Target, a response regulator from Thermomonosporaceae: MIVDDNDRFVHALSELLVRDGFDVVGTACDRTQGLWLAAEMCPDVALIDLCLGRESGVELIADFVRLGLAPQMFMILVSSWAEDDLRELYGLSDADGYLSKMGLSGGAVRDMLCALGA

Starting nanobody (VHH), numbered sequentially like the target: QVQLQESGGGLVQAGGSLRLSCAASEHTDGIKLLGWFRQAPGKEREFVAAINKGDDSTYYADSVKGRFTISRDNAKRTQYLQMSSLKPEDTAVYYCAAADEPYLTEVVDWYDYWGQGTQVTVSS

Predicted structure:
Amino acid sequence: MIVDDNDRFVHALSELLVRDGFDVVGTACDRTQGLWLAAEMCPDVALIDLCLGRESGVELIADFVRLGLAPQMFMILVSSWAEDDLRELYGLSDADGYLSKMGLSGGAVRDMLCALGA
Amino acid sequence: QVQLQESGGGLVQAGGSLRLSCAASEHTDGIKLLGWFRQAPGKEREFVAAINKGDDSTYYADSVKGRFTISRDNAKRTQYLQMSSLKPEDTAVYYCAAADEPYLTEVVDWYDYWGQGTQVTVSS
């Protein structure tokens, strides 16, 4: 699933992922929809934007852990920051991985999932 | 509203070189991604090259790596595609494009602003 409040980015990312053989089971624009979508669709992977309007993707990730919701789902924090900077700043979060939006490709997502053992 | 205009297309022999230019009509402060796409007859528009205006990071399709170079001149509000070692399969209409953010650089639907295209024909 994709959790991001930028509809155009979500549409373009969904097209990229489908072209690369991923099944995009759903998208959510905020923290509340992200919780509901994960419970309903049981996705294998969530790409969660760091900035969800006034909310944080880190808070949503923490909610999944606190609630025991989708316990086998890989949670990837996505940001306009470089991956090393994102990992440095949020390395103590419950995120399983970190991706930069900068030049994001289906190969980058696939490489991340392989590294996680998905 | 930003308008993009390509120039520099034409007929060139295989192995030759050509430089395409793309001029922007006005301020591009909100635009951080500049790109080139191409479309051969009967085919879909495909990614060629892109440049991030923020850090000058460049991106190339595998088919053009080492042969094409994207660059820009801020003062002229112009981007360039230097094409070298041209092949007949490079024959296409070349489009310049722009987007607000340097995400998804190879995705056609990510780009908001498009030029009208310039023909490049590479003869054998």
């Amino acid at each position: 699933m994709i959790v991001d409040d930028n509809d155009r980015f979500v549409h373009a990312l969904s097209e990229l992922l489908v072209r690369d053989g991923f099944d995009v089971v759903g998208t959510a624009c905020d923290r509340t929809q992200g919780l509901w979508l994960a419970a309903e669709m049981c996705p294998d992977v969530a790409l969660i934007d760091l900035c969800l309007g006034r909310e944080s993707g880190v808070e949503l990730i923490a909610d999944f852990v606190r609630l025991g919701l989708a316990p086998q789902m890989f949670m990837i924090l996505v940001s306009s920051w470089a991956e090393d900077d994102l990992r440095e700043l949020y390395g103590l979060s419950d995120a399983d991985g970190y991706l930069s939006k900068m030049g994001l490709s289906g190969g980058a997502v696939r490489d991340m999932l392989c590294a996680l053992g998905a | 509203q930003v308008q993009l205009q390509e120039s520099g297309g034409g007929l060139v022999q295989a192995g030759g070189s050509l430089r395409l230019s793309c001029a922007a009509s006005e301020h591009t402060d909100g635009i951080k991604l500049l790109g080139w796409f191409r479309q051969a007859p009967g085919k879909e528009r495909e990614f060629v090259a892109a440049i991030n205006k923020g850090d000058d990071s460049t991106y190339y399709a595998d088919s053009v790596k080492g042969r094409f170079t994207i660059s820009r001149d801020n003062a002229k509000r112009t981007q360039y595609l230097q094409m070298s070692s041209l092949k007949p399969e490079d024959t296409a209409v070349y489009y310049c494009a722009a987007a607000d953010e340097p995400y998804l650089t190879e995705v056609v639907d990510w780009y908001d602003y498009w030029g009208q295209g310039t023909q490049v024909t590479v003869s054998s």

All structures and effects on binding described here are computed predictions, not measurements.

## Step 1: V107W

The CDR3 replacement V107W leaves predicted affinity essentially unchanged. Val107 rests against target Leu16, and the larger tryptophan also reaches Arg19. Elsewhere the loop trades one backbone hydrogen bond for another and loses a contact with target Met102, which may offset the added surface. The starting design remains the parent, the best design so far and the basis for the next step.

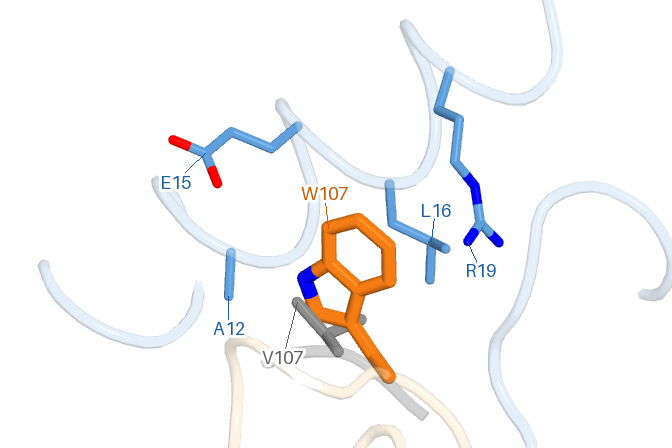
V107W, with the old side chain in gray, the new one in orange, and target Ala12, Glu15, Leu16 and Arg19 in blue. Here and below, any dashes link polar atoms that lie close in one sampled model; the text follows the consensus of the predictions, so the two can differ.

## Step 2: Y103Q

Y103Q, also in CDR3, gives a far poorer predicted binder and is dropped. Tyr103 lies against target Phe9, Ser80, Lys101 and Met102, whereas the glutamine variant cannot be placed reliably on the target. A flexible, polar amide is probably no substitute for the broad ring.

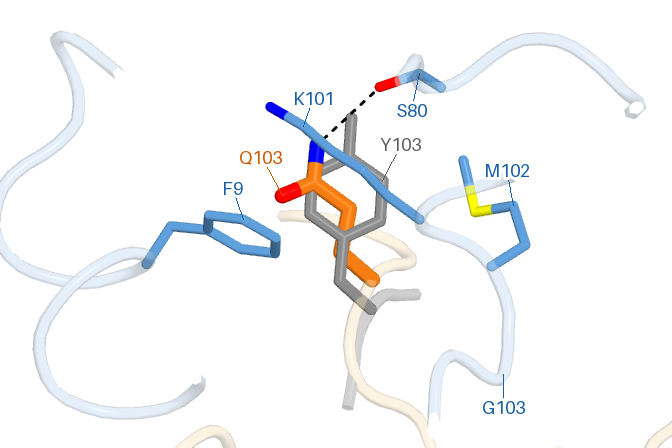
Y103Q beside target Phe9, Ser80, Lys101 and Met102.

## Step 3: D112Q

D112Q is expected to enhance affinity, and the variant becomes the parent. Asp112 in CDR3 forms a salt bridge with target Arg8. Glutamine gives up the charge but both hydrogen-bonds to the arginine and lies against it, so the longer side chain may simply fit better.

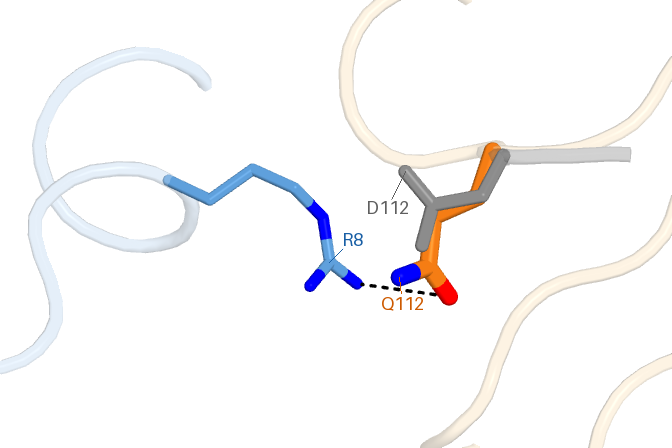
D112Q next to target Arg8.

## Step 4: N52M and W110Y

With N52M in CDR2 and W110Y in CDR3, the nanobody is a poorer predicted binder. Met52, like the asparagine, only grazes target Met102, and it also brushes Gly103. Tyr110 retains the tryptophan's contacts with target Arg8, Phe9 and Ala12. The loop even gains backbone hydrogen bonds to target Leu104, so the contacts do not explain the decline. Neither replacement is kept.

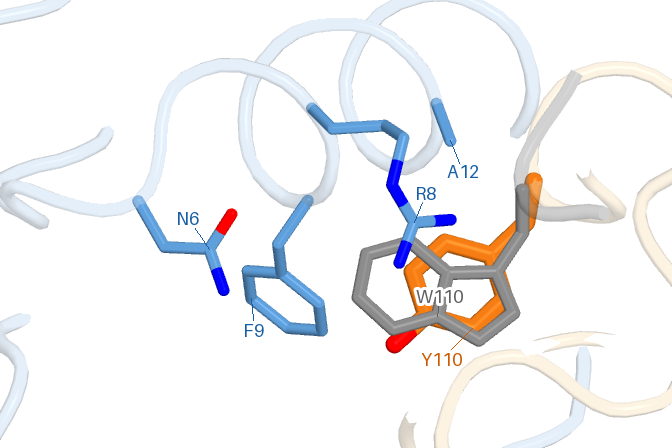
W110Y with target Asn6, Arg8, Phe9 and Ala12.

## Step 5: W110Y

On its own, W110Y is expected to reduce affinity, and Trp110 stays. Both residues touch target Arg8, Phe9 and Ala12 and hydrogen-bond to Arg8 through their backbone. With the same partners, the difference may be that the larger indole covers this helix more fully.

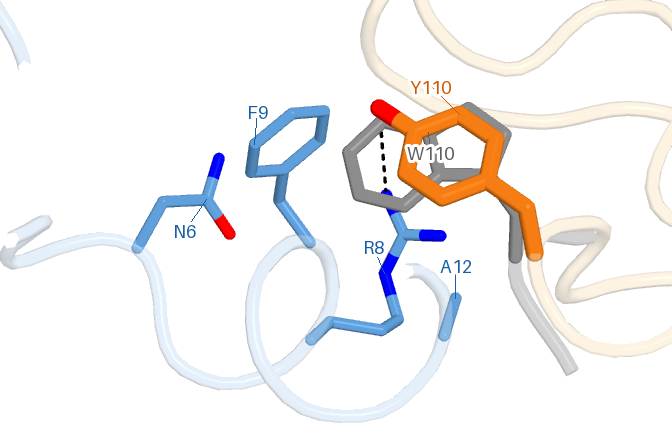
W110Y alone, facing target Arg8, Phe9 and Ala12.

## Step 6: Y103A and W110G

Combining Y103A with W110G produces a much poorer predicted binder, which is discarded. No dependable bound arrangement emerges. Both aromatic side chains that meet target Phe9 are gone, probably taking much of the buried surface with them, though their shares cannot be separated.

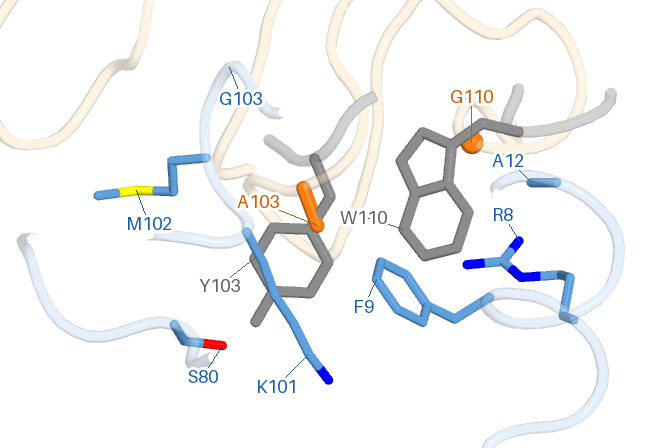
Y103A and W110G among target Arg8, Phe9, Ala12, Ser80, Lys101 and Met102.

## Step 7: D100S and Y103W

The CDR3 pair D100S and Y103W is expected to reduce affinity. In the parent, Asp100 forms a salt bridge with target Arg8, while serine makes no lasting contact. Trp103 meets the same target residues as the tyrosine. The lost charge pair is a plausible cause, but the bulkier ring could also contribute. The parent is unchanged.

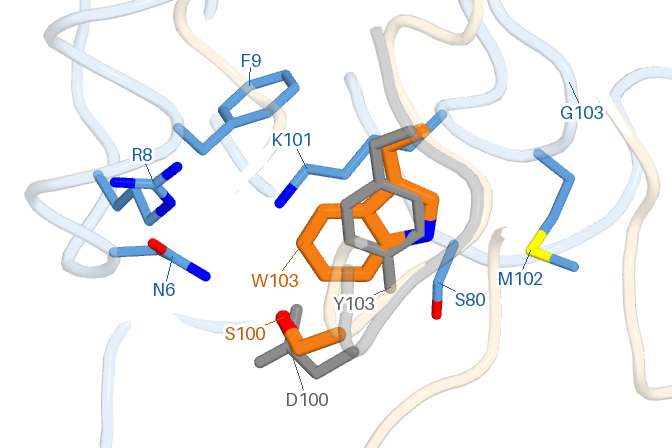
D100S and Y103W with target Arg8, Phe9, Ser80, Lys101 and Met102.

## Step 8: P102L and T105S

Together, P102L and T105S in CDR3 are expected to reduce affinity sharply, and both are set aside. Pro102 sits against target Met102 and shares a backbone hydrogen bond with Gly103, while the binder's Thr105 only skims the target. The variant has no trustworthy modelled pose. Proline's rigidity may hold the loop in shape, although this step does not isolate it.

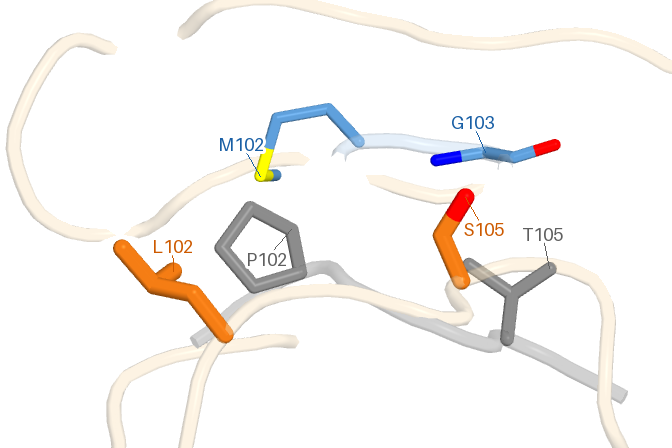
P102L and T105S near target Met102 and Gly103.

## Step 9: Y103L

The Y103L variant is a poorer predicted binder, so Tyr103 stays. Leucine still reaches target Phe9, Ser80 and Lys101 but misses Met102. New hydrogen bonds form to the target backbone, yet binder Tyr59 and Pro102 lose their hold on the target's Met102–Gly103 stretch. A hydrophobic side chain seems to preserve the docking where glutamine does not, without matching the ring's reach.

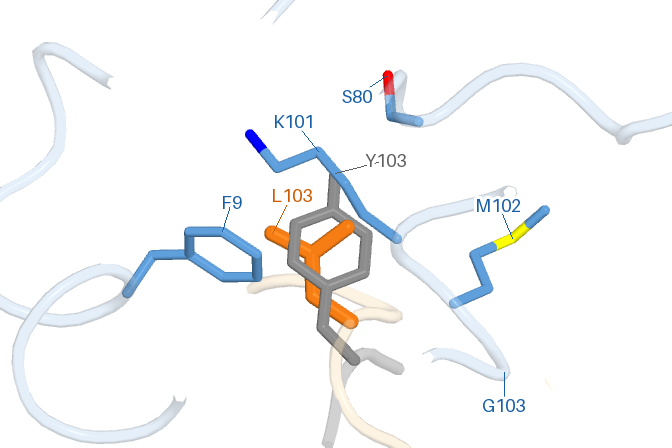
Y103L against target Phe9, Ser80, Lys101 and Met102.

## Step 10: L104I and T105F

L104I and T105F in CDR3 yield a better predicted binder, and both carry forward. Ile104 keeps the leucine's contacts with target Phe9, Ala12 and Leu13, and touches target Leu16 in place of target Leu104. Phe105 settles against target Gly103 and Ser105, on a loop the threonine hardly reaches. Binder Tyr103 and Glu106 also gain hydrogen bonds to that loop's backbone. Closer packing on both helix and loop probably helps, but neither replacement can be credited alone.

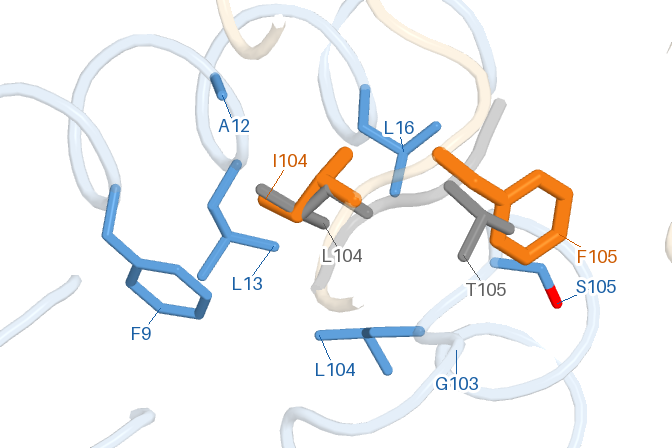
L104I and T105F with target Phe9, Ala12, Leu13, Leu16 and Gly103 to Ser105.

## Step 11: S57T and D109Y

Adding S57T in CDR2 and D109Y in CDR3 is expected to enhance affinity, making this the new parent. Position 57 has no stable target contact before or after. Asp109 hydrogen-bonds to target His11 but sits near the likewise negative Glu15, whereas tyrosine spreads across target Arg8, His11 and Ala12. Less repulsion and more packing plausibly outweigh the loss of that bond and of one between Tyr103 and target Gly103, though S57T may also play a part.

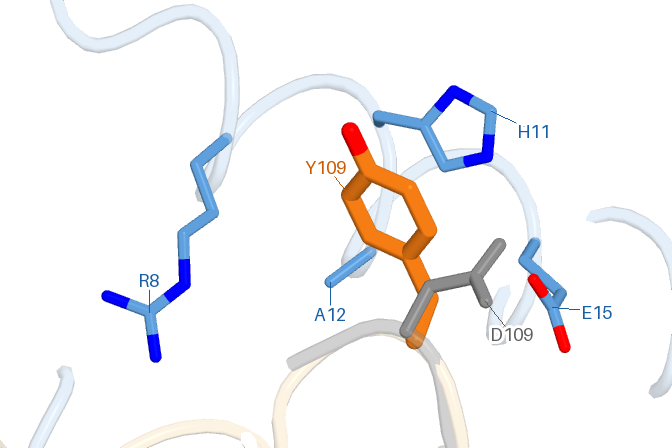
D109Y alongside target Arg8, His11, Ala12 and Glu15.

## Step 12: P102Q and W110R

P102Q with W110R makes a far poorer predicted binder and is not retained. The complex is too uncertain for its contacts to be read. Glutamine removes the proline ring that rests on target Met102, and arginine would bring a positive charge close to target Arg8 where Trp110 offers a neutral ring. Either could be responsible.

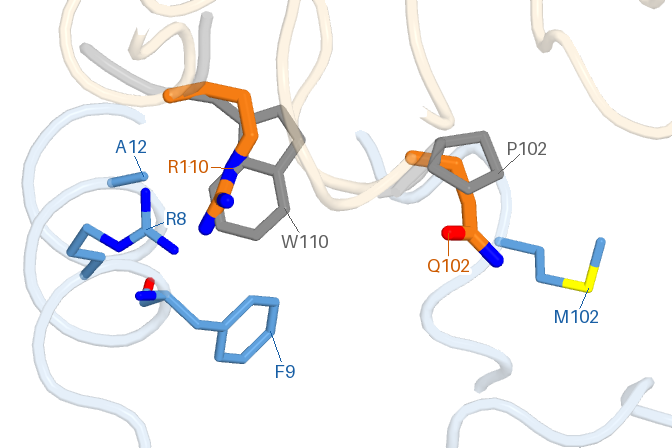
P102Q and W110R with target Arg8, Phe9, Ala12 and Met102.

## Step 13: D100K and Y109L

D100K and Y109L are jointly expected to reduce affinity, so the parent stands. Lysine cannot replace the salt bridge from Asp100 to target Arg8, and Leu109 only brushes the helix that tyrosine covers. Binder Gln112 also loses its hydrogen bond to Arg8, and Glu106 its salt bridge to target Arg19. A restored backbone bond to target Gly103 apparently does not compensate.

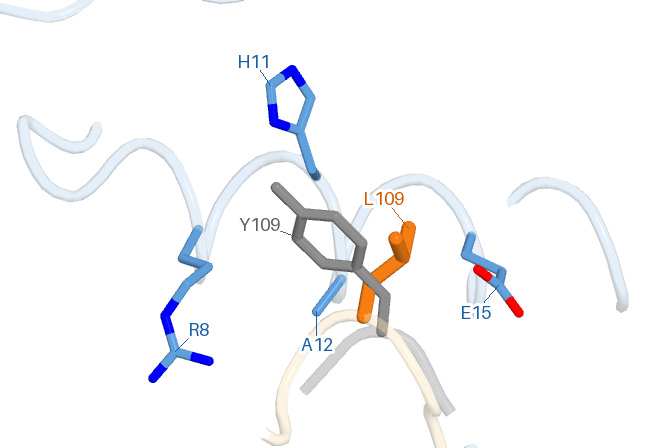
Y109L near target Arg8, His11, Ala12 and Glu15.

## Step 14: F105W and Q112V

The variant carrying F105W and Q112V is a much poorer predicted binder and is dropped. Phe105 lies along target Gly103, Leu104 and Ser105, but tryptophan only grazes Met102. Valine cannot make the hydrogen bond from Gln112 to target Arg8. Binder Tyr59, Pro102 and Tyr103 lose contacts too, suggesting that the pair unsettles the wider interface.

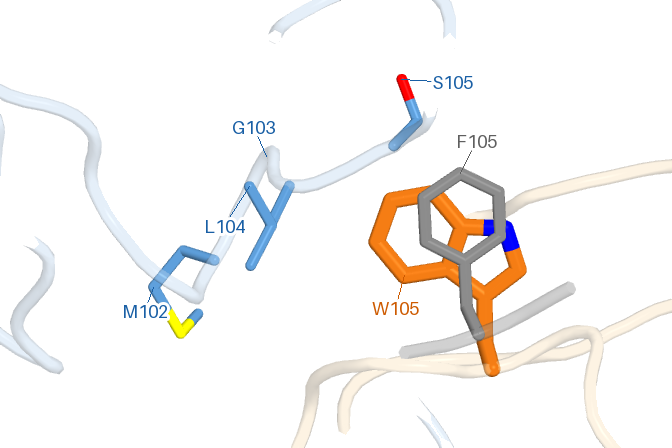
F105W beside target Met102, Gly103, Leu104 and Ser105.

## Step 15: Y103W and Y109G

Pairing Y103W with Y109G is expected to reduce affinity, and neither is adopted. Trp103 keeps the tyrosine's partners and adds a backbone hydrogen bond to target Gly103. Gly109 gives up the packing against target Arg8, His11 and Ala12, and Ile104 slips off target Leu16. The uncovered helix is the likelier cause, since Trp103 loses no contact, but Y103W is never tested alone.

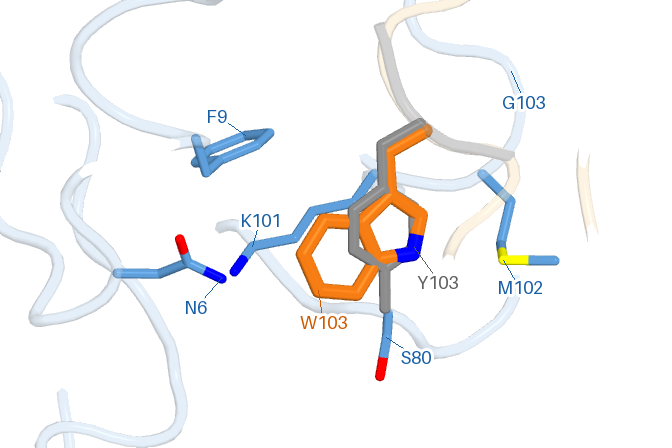
Y103W with target Phe9, Ser80, Lys101, Met102 and Gly103.

## What the predictions favor

The best design comes from step 11 and carries S57T, L104I, T105F, D109Y and D112Q. It is a far better predicted binder than the starting nanobody, with a confidently modelled interface.

Final sequence: QVQLQESGGGLVQAGGSLRLSCAASEHTDGIKLLGWFRQAPGKEREFVAAINKGDDTTYYADSVKGRFTISRDNAKRTQYLQMSSLKPEDTAVYYCAAADEPYIFEVVYWYQYWGQGTQVTVSS

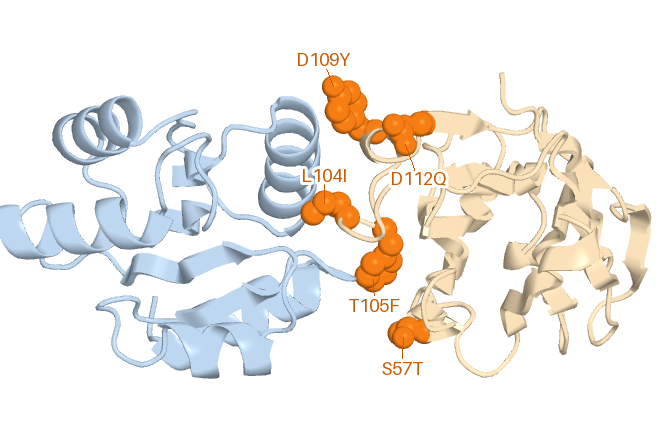
The final complex, with the target in pale blue, the binder in pale orange and the replaced side chains as orange spheres.

CDR3 carries nearly all of the interface. Along the target helix from Arg8 to Arg19, the predictions favor aliphatic side chains at binder positions 104 and 107 and large aromatics at Tyr109 and Trp110. Polar partners meet the target's arginines: Asp100 and neutral Gln112 at Arg8, and Glu106 at Arg19. Against the target loop from Lys101 to Ser105, the favored set is rigid Pro102 with the rings of Tyr103 and Phe105.

The clearest things to avoid are non-aromatic residues at binder position 103 and a smaller ring at 110, while extra bulk at 107 brings no predicted gain. Paired replacements argue, less directly, against losing Asp100 or Pro102, and against tryptophan at 105, valine at 112, a positive charge at 110, or an acidic or smaller side chain at 109.